# A nanobody against a ribonuclease P protein

Our target is the ribonuclease P protein component of a Flavobacteriaceae bacterium: MIIFMSVRKRIQIKKLKGKSTIDLLFEKGKVIRSKRLLLLSIKKPNKSIYHSGVSVPKKLFKKAVDRNRIKRQMRVAIAKLDESRLFEGYGMLTYRSNEKPSVKVLKEEIDTMFVSLKKD

Our starting binder is this nanobody: QVQLVESGGGLVQAGGSLRLSCAASGRTGLILDVGWFRQAPGKEREFVAVVFWFNGRTDYAHSVKGRFTISRDNAKNTVYLQMNSLKPEDTAVYYCAVALLLGDDDDYKYWGQGTQVTVSS

Folding the sequences together gives this model.
Amino acid sequence: MIIFMSVRKRIQIKKLKGKSTIDLLFEKGKVIRSKRLLLLSIKKPNKSIYHSGVSVPKKLFKKAVDRNRIKRQMRVAIAKLDESRLFEGYGMLTYRSNEKPSVKVLKEEIDTMFVSLKKD
Amino acid sequence: QVQLVESGGGLVQAGGSLRLSCAASGRTGLILDVGWFRQAPGKEREFVAVVFWFNGRTDYAHSVKGRFTISRDNAKNTVYLQMNSLKPEDTAVYYCAVALLLGDDDDYKYWGQGTQVTVSS
């Protein structure tokens, strides 16, 4: 048995980038749903990083100011997740409701989705 | 990748009814909405109706509101267009199309082959 000196493993959040990675997420990613959100995810061990993307469809919110506000709320909610919720890999979180969200609702739904993903 | 197959078109007399079907297959979990469009000869393709996949909300072109109803059967991944009180001006090829949850892209990416609707007087 190999015993390692324990270094606290902390999953860092970085921006999801790269067309090919985003395309792969859409083609192959696992779909997790909540009432107002959809998460596409690929688990892939990669230096303790969760690559985070957020999206708000133009068809649901025609005004850019509304889309940008919702995207900011989603990013903040992800950044405030307990570290135990995060996984190594890639995620694209998409808002899929016609109603503007509250910060409380977003935080609760996002936490629940990531808890569900970790059980898998 | 989503594939769409329309059916239910045909010839009908004015005042009659038809129900169009649009069966979706493939990665249907990524669907944002399904829309019906139509194109008469020599005219631009025009919007008819839309249903959002996640909550079932609908919207209609003014010219068909009150006469057409769009609906979805979740178990069959099928969207329907019930067309009532048909008029000769409803004559067109009807297409279903899918918009996906692709970040900020709100264009319809996948289209069916079309089904002909002909309304005679």
């Amino acid at each position: 048995m190999i015993i390692f000196m324990s270094v606290r493993k902390r999953i860092q959040i970085k921006k999801l980038k790269g067309k090919s990675t985003i395309d792969l997420l859409f083609e192959k990613g696992k779909v997790i749903r909540s009432k107002r959100l959809l998460l596409l995810s690929i688990k892939k061990p990669n230096k303790s990083i969760y690559h985070s993307g957020v999206s708000v469809p133009k068809k649901l919110f025609k005004k850019a100011v509304d889309r940008n506000r919702i995207k900011r709320q989603m990013r903040v909610a992800i950044a405030k997740l307990d570290e135990s919720r995060l996984f190594e890999g890639y995620g694209m979180l998409t808002y899929r409701s016609n109603e503007k969200p509250s910060v409380k609702v977003l935080k609760e739904e996002i936490d629940t989705m990531f808890v569900s993903l970790k059980k898998d | 990748q989503v594939q769409l197959v329309e059916s239910g078109g045909g010839l009908v007399q004015a005042g009659g009814s038809l129900r169009l079907s649009c069966a979706a297959s493939g990665r249907t979990g990524l669907i944002l909405d399904v829309g019906w469009f139509r194109q008469a000869p020599g005219k631009e393709r025009e919007f008819v109706a839309v249903v959002f996949w996640f909550n079932g909300r609908t919207d209609y072109a003014h010219s068909v509101k009150g006469r057409f109803t769009i609906s979805r059967d979740n178990a069959k991944n099928t969207v329907y267009l019930q067309m009532n009180s048909l008029k000769p001006e409803d004559t067109a090829v009807y297409y279903c199309a899918v918009a996906l949850l692709l970040g900020d892209d709100d264009d319809y990416k996948y289209w069916g082959q079309g089904t002909q609707v002909t309304v005679s007087s």

The site spans the target's helical residues Asp23, Phe26, Arg67 and Lys71, strand residues Leu38, Leu40 and Thr94, and loop residues Pro57, Lys58, Lys59, Leu60 and Arg96. Numbering runs sequentially along each chain, with no antibody scheme. Every structure and every effect of an edit comes from prediction, and nothing is measured. Each trial edits the best binder so far, which we call the incumbent.

## Around the target's Lys59 and Leu60

Trial 1 puts tyrosine in place of Phe52, lysine in place of Phe54 and lysine in place of Gly103. The phenylalanines, in CDR2, rest on the target's Leu60 and Arg96 respectively; the glycine, in CDR3, grazes its Phe26. The combination impairs predicted binding and yields no reliable pose. Extra positive charge may suit this basic surface poorly, but we cannot single out an edit.

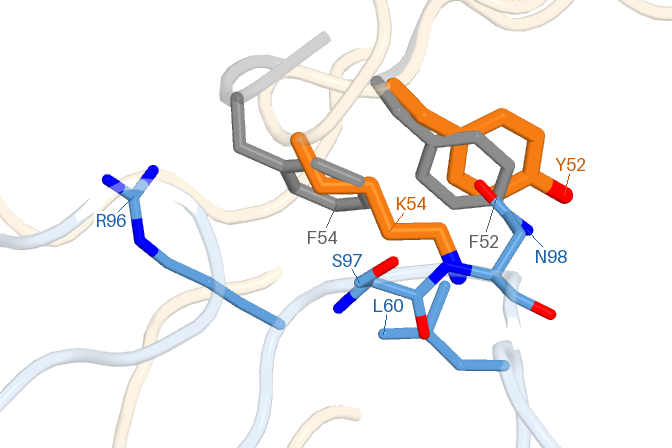
Binder Lys54 and Tyr52, overlaid on the earlier pose near target Leu60 and Arg96, with old side chains gray, new ones orange and target residues blue. In every panel, a dashed line is a polar contact in that particular model; a bond that most other predictions lack is treated as absent in the text.

Trial 2 has leucine in place of Gly103, that light contact with the target's Phe26. Predicted binding after this edit is about the same, so the incumbent stays. The leucine reaches the target's Ile22 and Met92. There seems to be room here, but little reward for filling it.

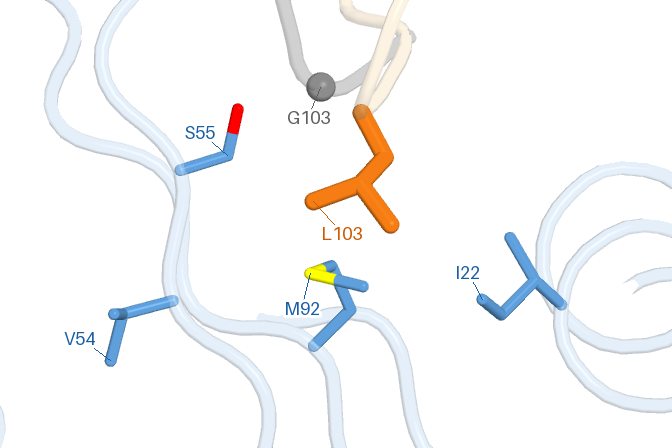
Leucine in place of binder Gly103, with target Ile22 and Met92.

Trial 3 puts methionine in place of CDR3's Tyr108, which hydrogen-bonds to the target's Lys59. Modelled binding drops, and the binder's position becomes uncertain. Methionine has neither the hydroxyl nor the ring, either of which might help it sit beside a lysine.

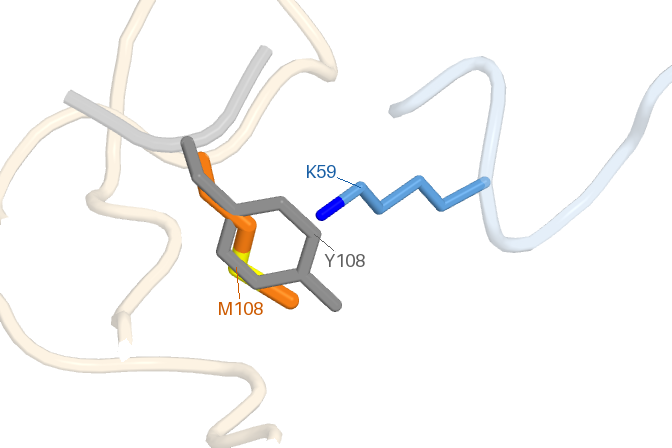
Methionine in place of binder Tyr108, overlaid on the earlier pose by target Lys59.

In trial 4 we have lysine in place of Leu32, a CDR1 residue nestled against the target's Pro57, Lys59 and Leu60. The variant's predicted grip is looser than before, with no dependable pose. Probably this largely nonpolar patch is a poor home for a charge.

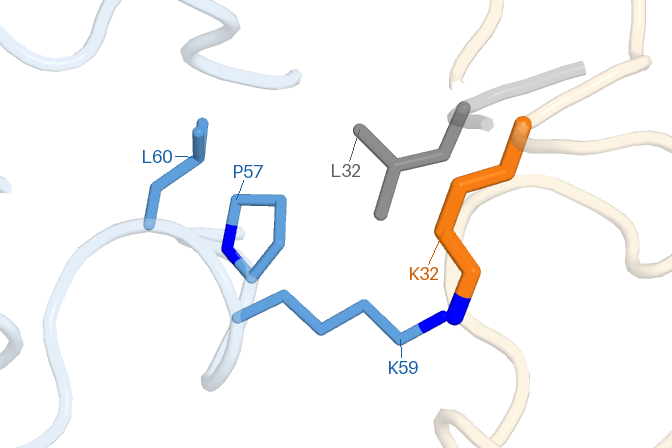
Lysine in place of binder Leu32, with target Pro57, Lys59 and Leu60.

Trial 5 pairs aspartate in place of that same Leu32 with tyrosine in place of Leu30, which lies against the target's Phe26 and Leu40. Set against the incumbent, its computed binding is inferior, and its placement is unclear. A charge at 32 is again a suspect, though the bulkier tyrosine could contribute.

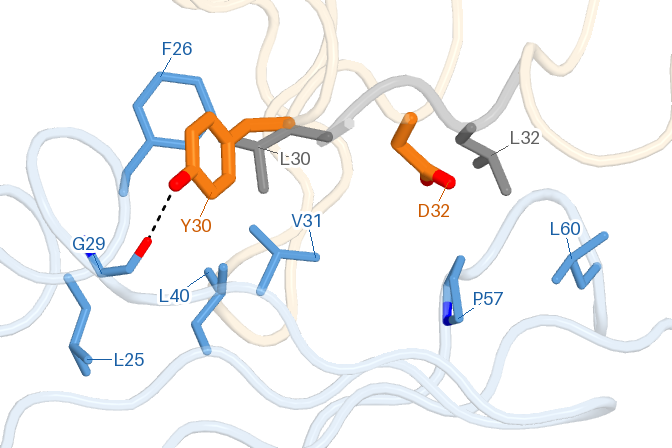
Binder Tyr30 and Asp32, with target Phe26, Leu40, Pro57 and Leu60.

## CDR2 and the target's Arg96

Trial 6 brings leucine in place of Phe54, glycine in place of Arg57 and glutamate in place of Asp106. The old residues respectively lie on the target's Arg96, brush its Asn98 and lean on its Lys58. Together, the edits weaken predicted binding, and no trustworthy pose emerges. Losing a flat ring beside the arginine is one possible cause.

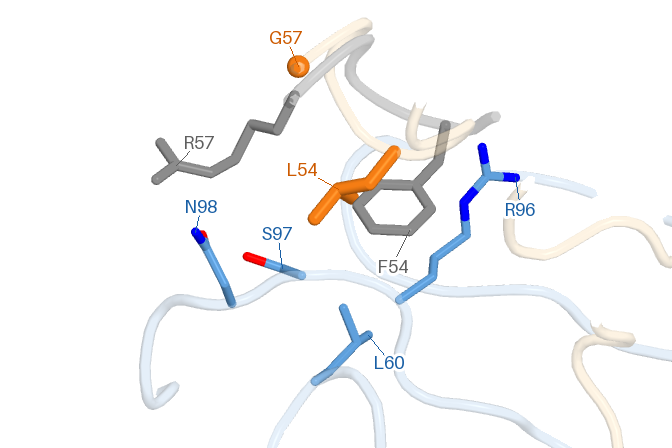
Binder Leu54 and Gly57, with target Arg96 and Asn98.

Trial 7 revisits the contacts with the target's Arg96 and Lys58, using histidine in place of Phe54 and leucine in place of Asp106. Computed binding is about the same, and neither edit is kept. Histidine still lies against Arg96 and adds a hydrogen bond to its backbone, while leucine touches Lys58 and Lys59. Perhaps one ring can stand in for another, although the edits might also offset each other.

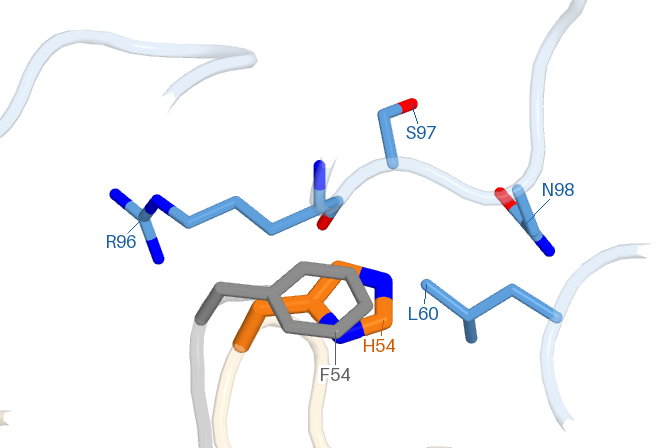
Histidine in place of binder Phe54, with target Arg96 and Asn98.

Trial 8 puts valine in place of Phe52 and arginine in place of Phe54, the partners of the target's Leu60 and Arg96. Predicted binding drops, leaving the pose in doubt. Valine may cover Leu60 less well, and the new arginine may repel Arg96.

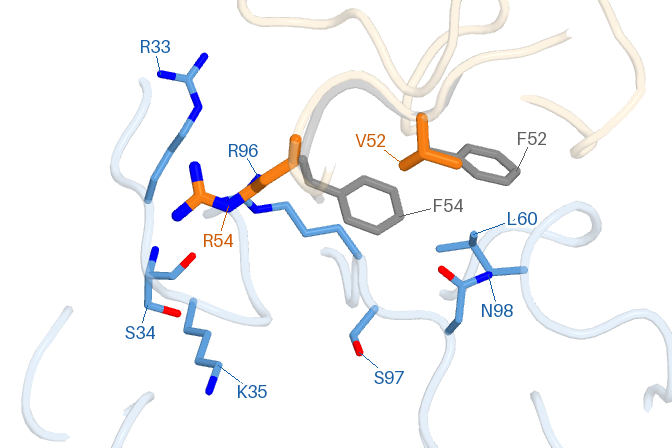
Binder Val52 and Arg54, overlaid on the earlier pose near target Leu60 and Arg96.

## CDR3 and the neighbouring loops

Trial 9 has glutamate in place of CDR3's Asp104, which makes no lasting contact with the target. The modelled grip is tighter than before, and this becomes the incumbent. Glu104 forms a salt bridge with the target's Lys71, so one extra methylene probably brings the same charge within reach. Elsewhere, the binder's Leu30 trades Phe26 for Leu38, its Leu101 meets Arg96, and its Asp106 hydrogen-bonds to the Lys58 backbone, while Tyr108 loses its hydrogen bond to Lys59.

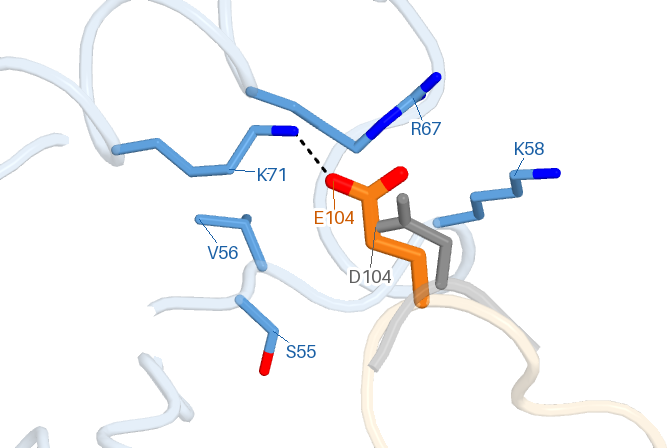
Glutamate in place of binder Asp104, with target Lys58, Arg67 and Lys71.

Trial 10 puts valine in place of Leu101, which touches the target's Leu38, Thr94 and Arg96. Against the incumbent, predicted binding is essentially indistinguishable, so leucine stays. Valine keeps only Thr94, suggesting that the other contacts add little.

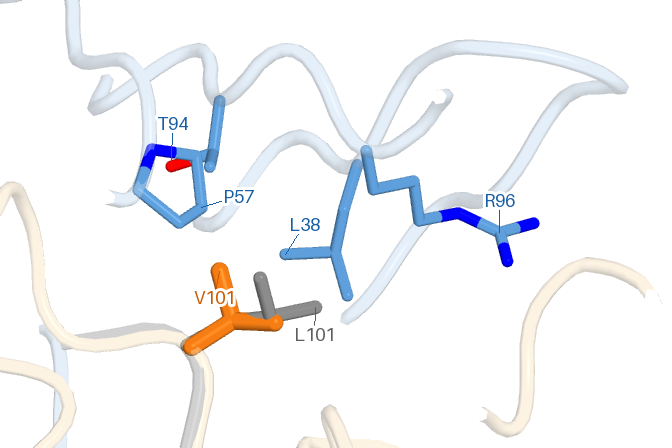
Valine in place of binder Leu101, with target Leu38, Thr94 and Arg96.

Trial 11 tries glutamate in place of Leu32, now resting on the target's Lys59 and Leu60. This edit severely impairs predicted binding, and the pose cannot be trusted. Despite the nearby lysine, negative charge fails here just as positive charge does, which points to a need for nonpolar contact.

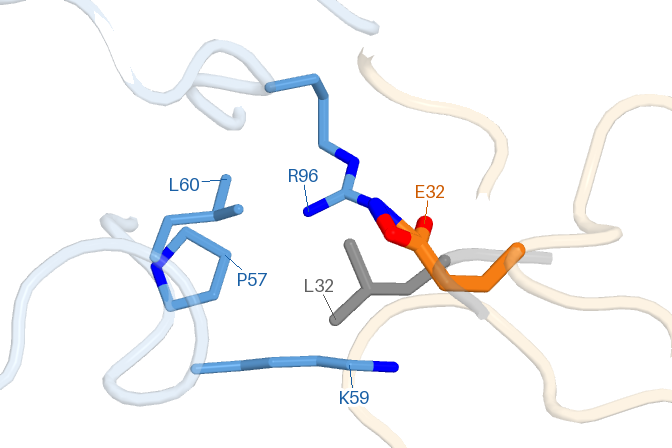
Glutamate in place of binder Leu32, with target Pro57, Lys59 and Leu60.

Trial 12 combines threonine in place of Asp33, which is salt-bridged to the target's Lys59, with arginine in place of Leu102, which sits on its Phe26. Predicted binding is stronger, and both edits carry forward. Thr33 still touches Lys59. Arg102 keeps Phe26 and adds a salt bridge to the target's Asp23, plausibly because its long stem can lie on the ring while its tip reaches the acid. The binder's Leu30 also regains Phe26, its Ala99 meets Lys59 and its Glu104 meets Lys58. We cannot divide the credit between the edits.

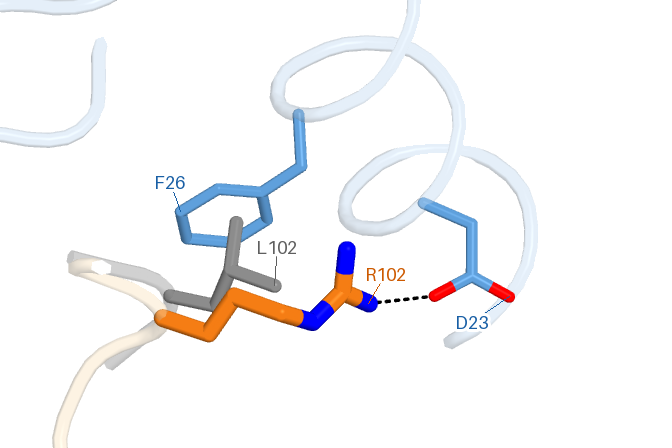
Arginine in place of binder Leu102, with target Asp23 and Phe26.

Trial 13 has glutamate in place of Leu32, tyrosine in place of Arg57 and lysine in place of Leu101. The first contacts the target's Pro57, Lys59 and Leu60, the second its Asn98, and the third only skims Phe26, Leu38, Pro57 and Thr94. Computed binding drops steeply, with no settled pose. Glu32 could be explanation enough, given trial 11, so we learn little about the others.

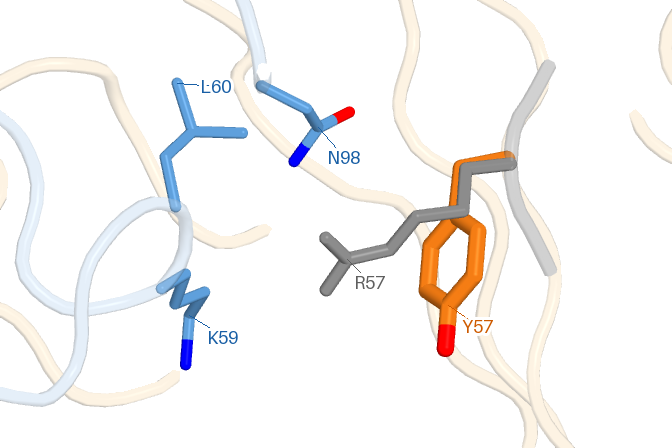
Tyrosine in place of binder Arg57, overlaid on the earlier pose near target Asn98.

Trial 14 puts aspartate in place of Thr33, tryptophan in place of Arg102 and glutamate in place of Asp106. Thr33 touches the target's Lys59, Arg102 engages its Asp23 and Phe26, and Asp106 hydrogen-bonds to the backbone of its Lys58 and Lys59. The predicted grip is far looser than before. Asp33 and Tyr108 recover their polar bonds to Lys59, and tryptophan lies on Ile22 and Phe26. But the Asp23 bridge goes, Glu106 touches the lysines without the backbone bonds, and Glu104 loses both its Lys58 contact and a salt bridge to Arg67. Those losses probably outweigh the gains.

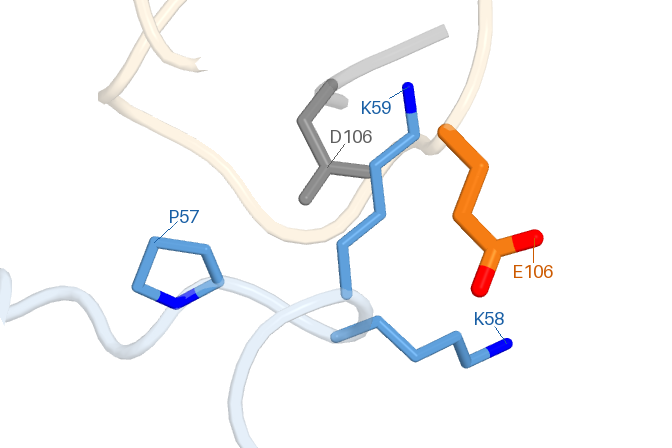
Glutamate in place of binder Asp106, with target Pro57, Lys58 and Lys59.

## CDR1 and the surface around the target's Phe26

Trial 15 brings isoleucine in place of Thr28, leucine in place of Gly29 and aspartate in place of Asn55. Thr28 has no consistent partner, Gly29's backbone hydrogen-bonds to the target's Arg33, and Asn55 hydrogen-bonds to its Asn98. Against the incumbent, modelled binding is superior, so all three are kept. Leu29 lies across the target's Val31 and Arg33, Ile28 still has no regular contact, and Asp55 only grazes Asn98. The leucine's added packing is the likeliest reason, though no variant isolates it.

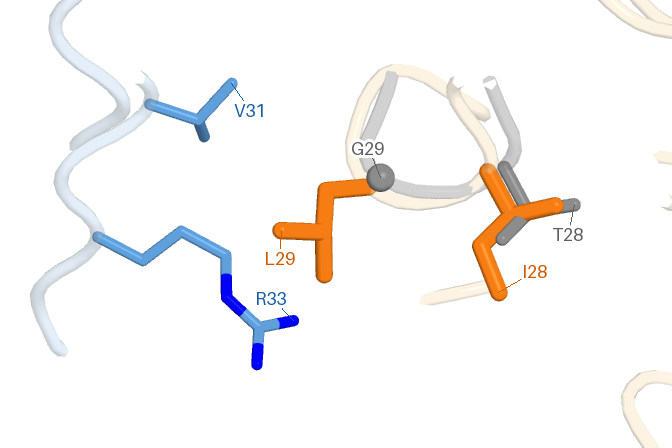
Binder Leu29 and Ile28, with target Val31 and Arg33.

Trial 16 has glycine in place of Arg27, methionine in place of Leu32 and valine in place of Glu104. Arg27 hydrogen-bonds to the target's backbone at Leu25, Phe26, Glu27 and Gly29. Leu32 covers the Pro57, Lys59 and Leu60 patch, and Glu104 forms salt bridges with the target's Arg67 and Lys71. The combination greatly impairs predicted binding, with no credible pose. Glycine and valine cannot make those side-chain bonds, which may explain it, and methionine's own effect remains unknown.

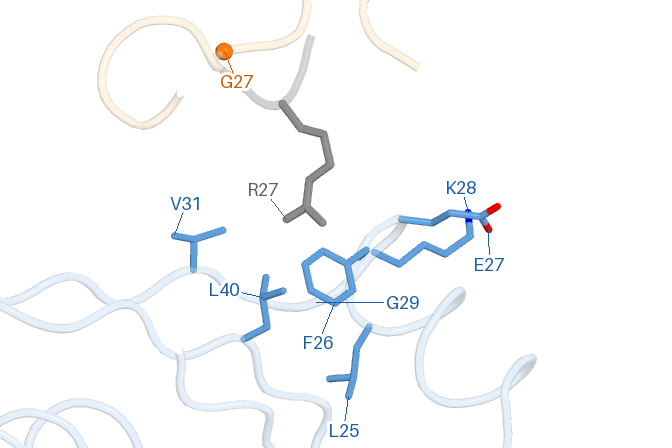
Glycine in place of binder Arg27, overlaid on the earlier pose by target Leu25, Phe26, Glu27 and Gly29.

Trial 17 puts glutamate in place of Arg102, the partner of the target's Asp23 and Phe26, and aspartate in place of Tyr108, which leans on its Lys59. Computed binding is much weaker, and the placement is unreliable. Glutamate would presumably repel Asp23, while aspartate, like methionine earlier, gives up the ring at 108.

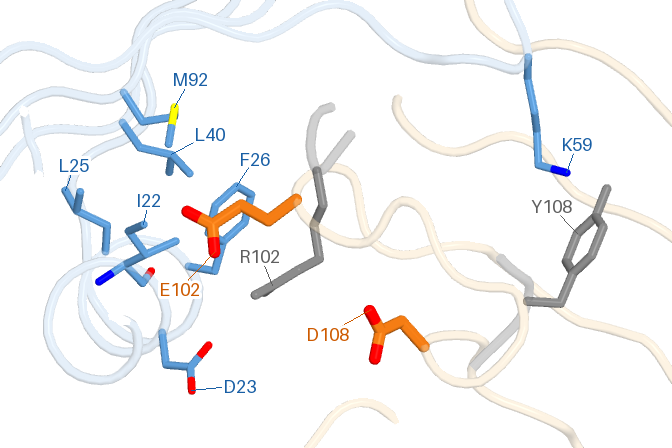
Binder Glu102 and Asp108, overlaid on the earlier pose near target Asp23, Phe26 and Lys59.

## What this target wants

The best design overall comes from trial 15: QVQLVESGGGLVQAGGSLRLSCAASGRILLILTVGWFRQAPGKEREFVAVVFWFDGRTDYAHSVKGRFTISRDNAKNTVYLQMNSLKPEDTAVYYCAVALLRGEDDDYKYWGQGTQVTVSS

It carries Ile28, Leu29, Thr33, Asp55, Arg102 and Glu104. Its predicted binding is far better than the starting binder's, and confidence in its interface is moderate.

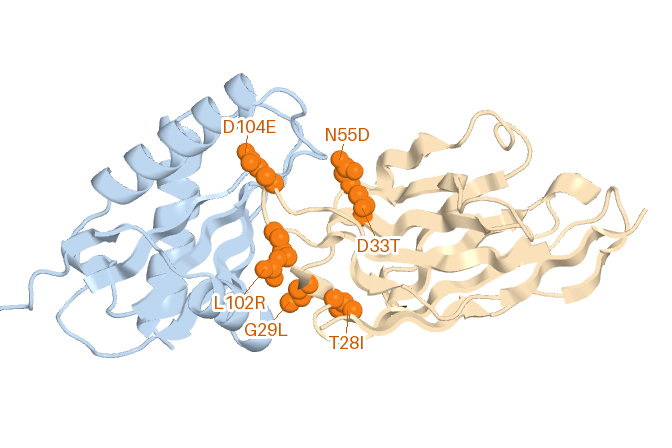
The final complex, with the target pale blue, the binder pale orange and the side chains that differ from the start as orange spheres.

The predictions favor charges matched to their local partners. On the binder, that means glutamate at 104 to reach the target's Arg67 and Lys71, and arginine at 102 for its Asp23 and Phe26. Arg27 and Asp106 hold the target's backbone and look worth keeping, though neither is tested alone.

They also favor nonpolar cover: leucine at binder position 32 over the target's Pro57, Lys59 and Leu60, and tyrosine at 108 beside Lys59. On less direct evidence, they support leucines at 29 and 30 against the strands, and rings at 52 and 54 against Leu60 and Arg96. Positions 101 and 103 tolerate the nonpolar alternatives tried.

Above all, the predictions argue against either charge at binder position 32. Acid at 102 and positive charge at 54 also look unpromising, although both appear only alongside other edits.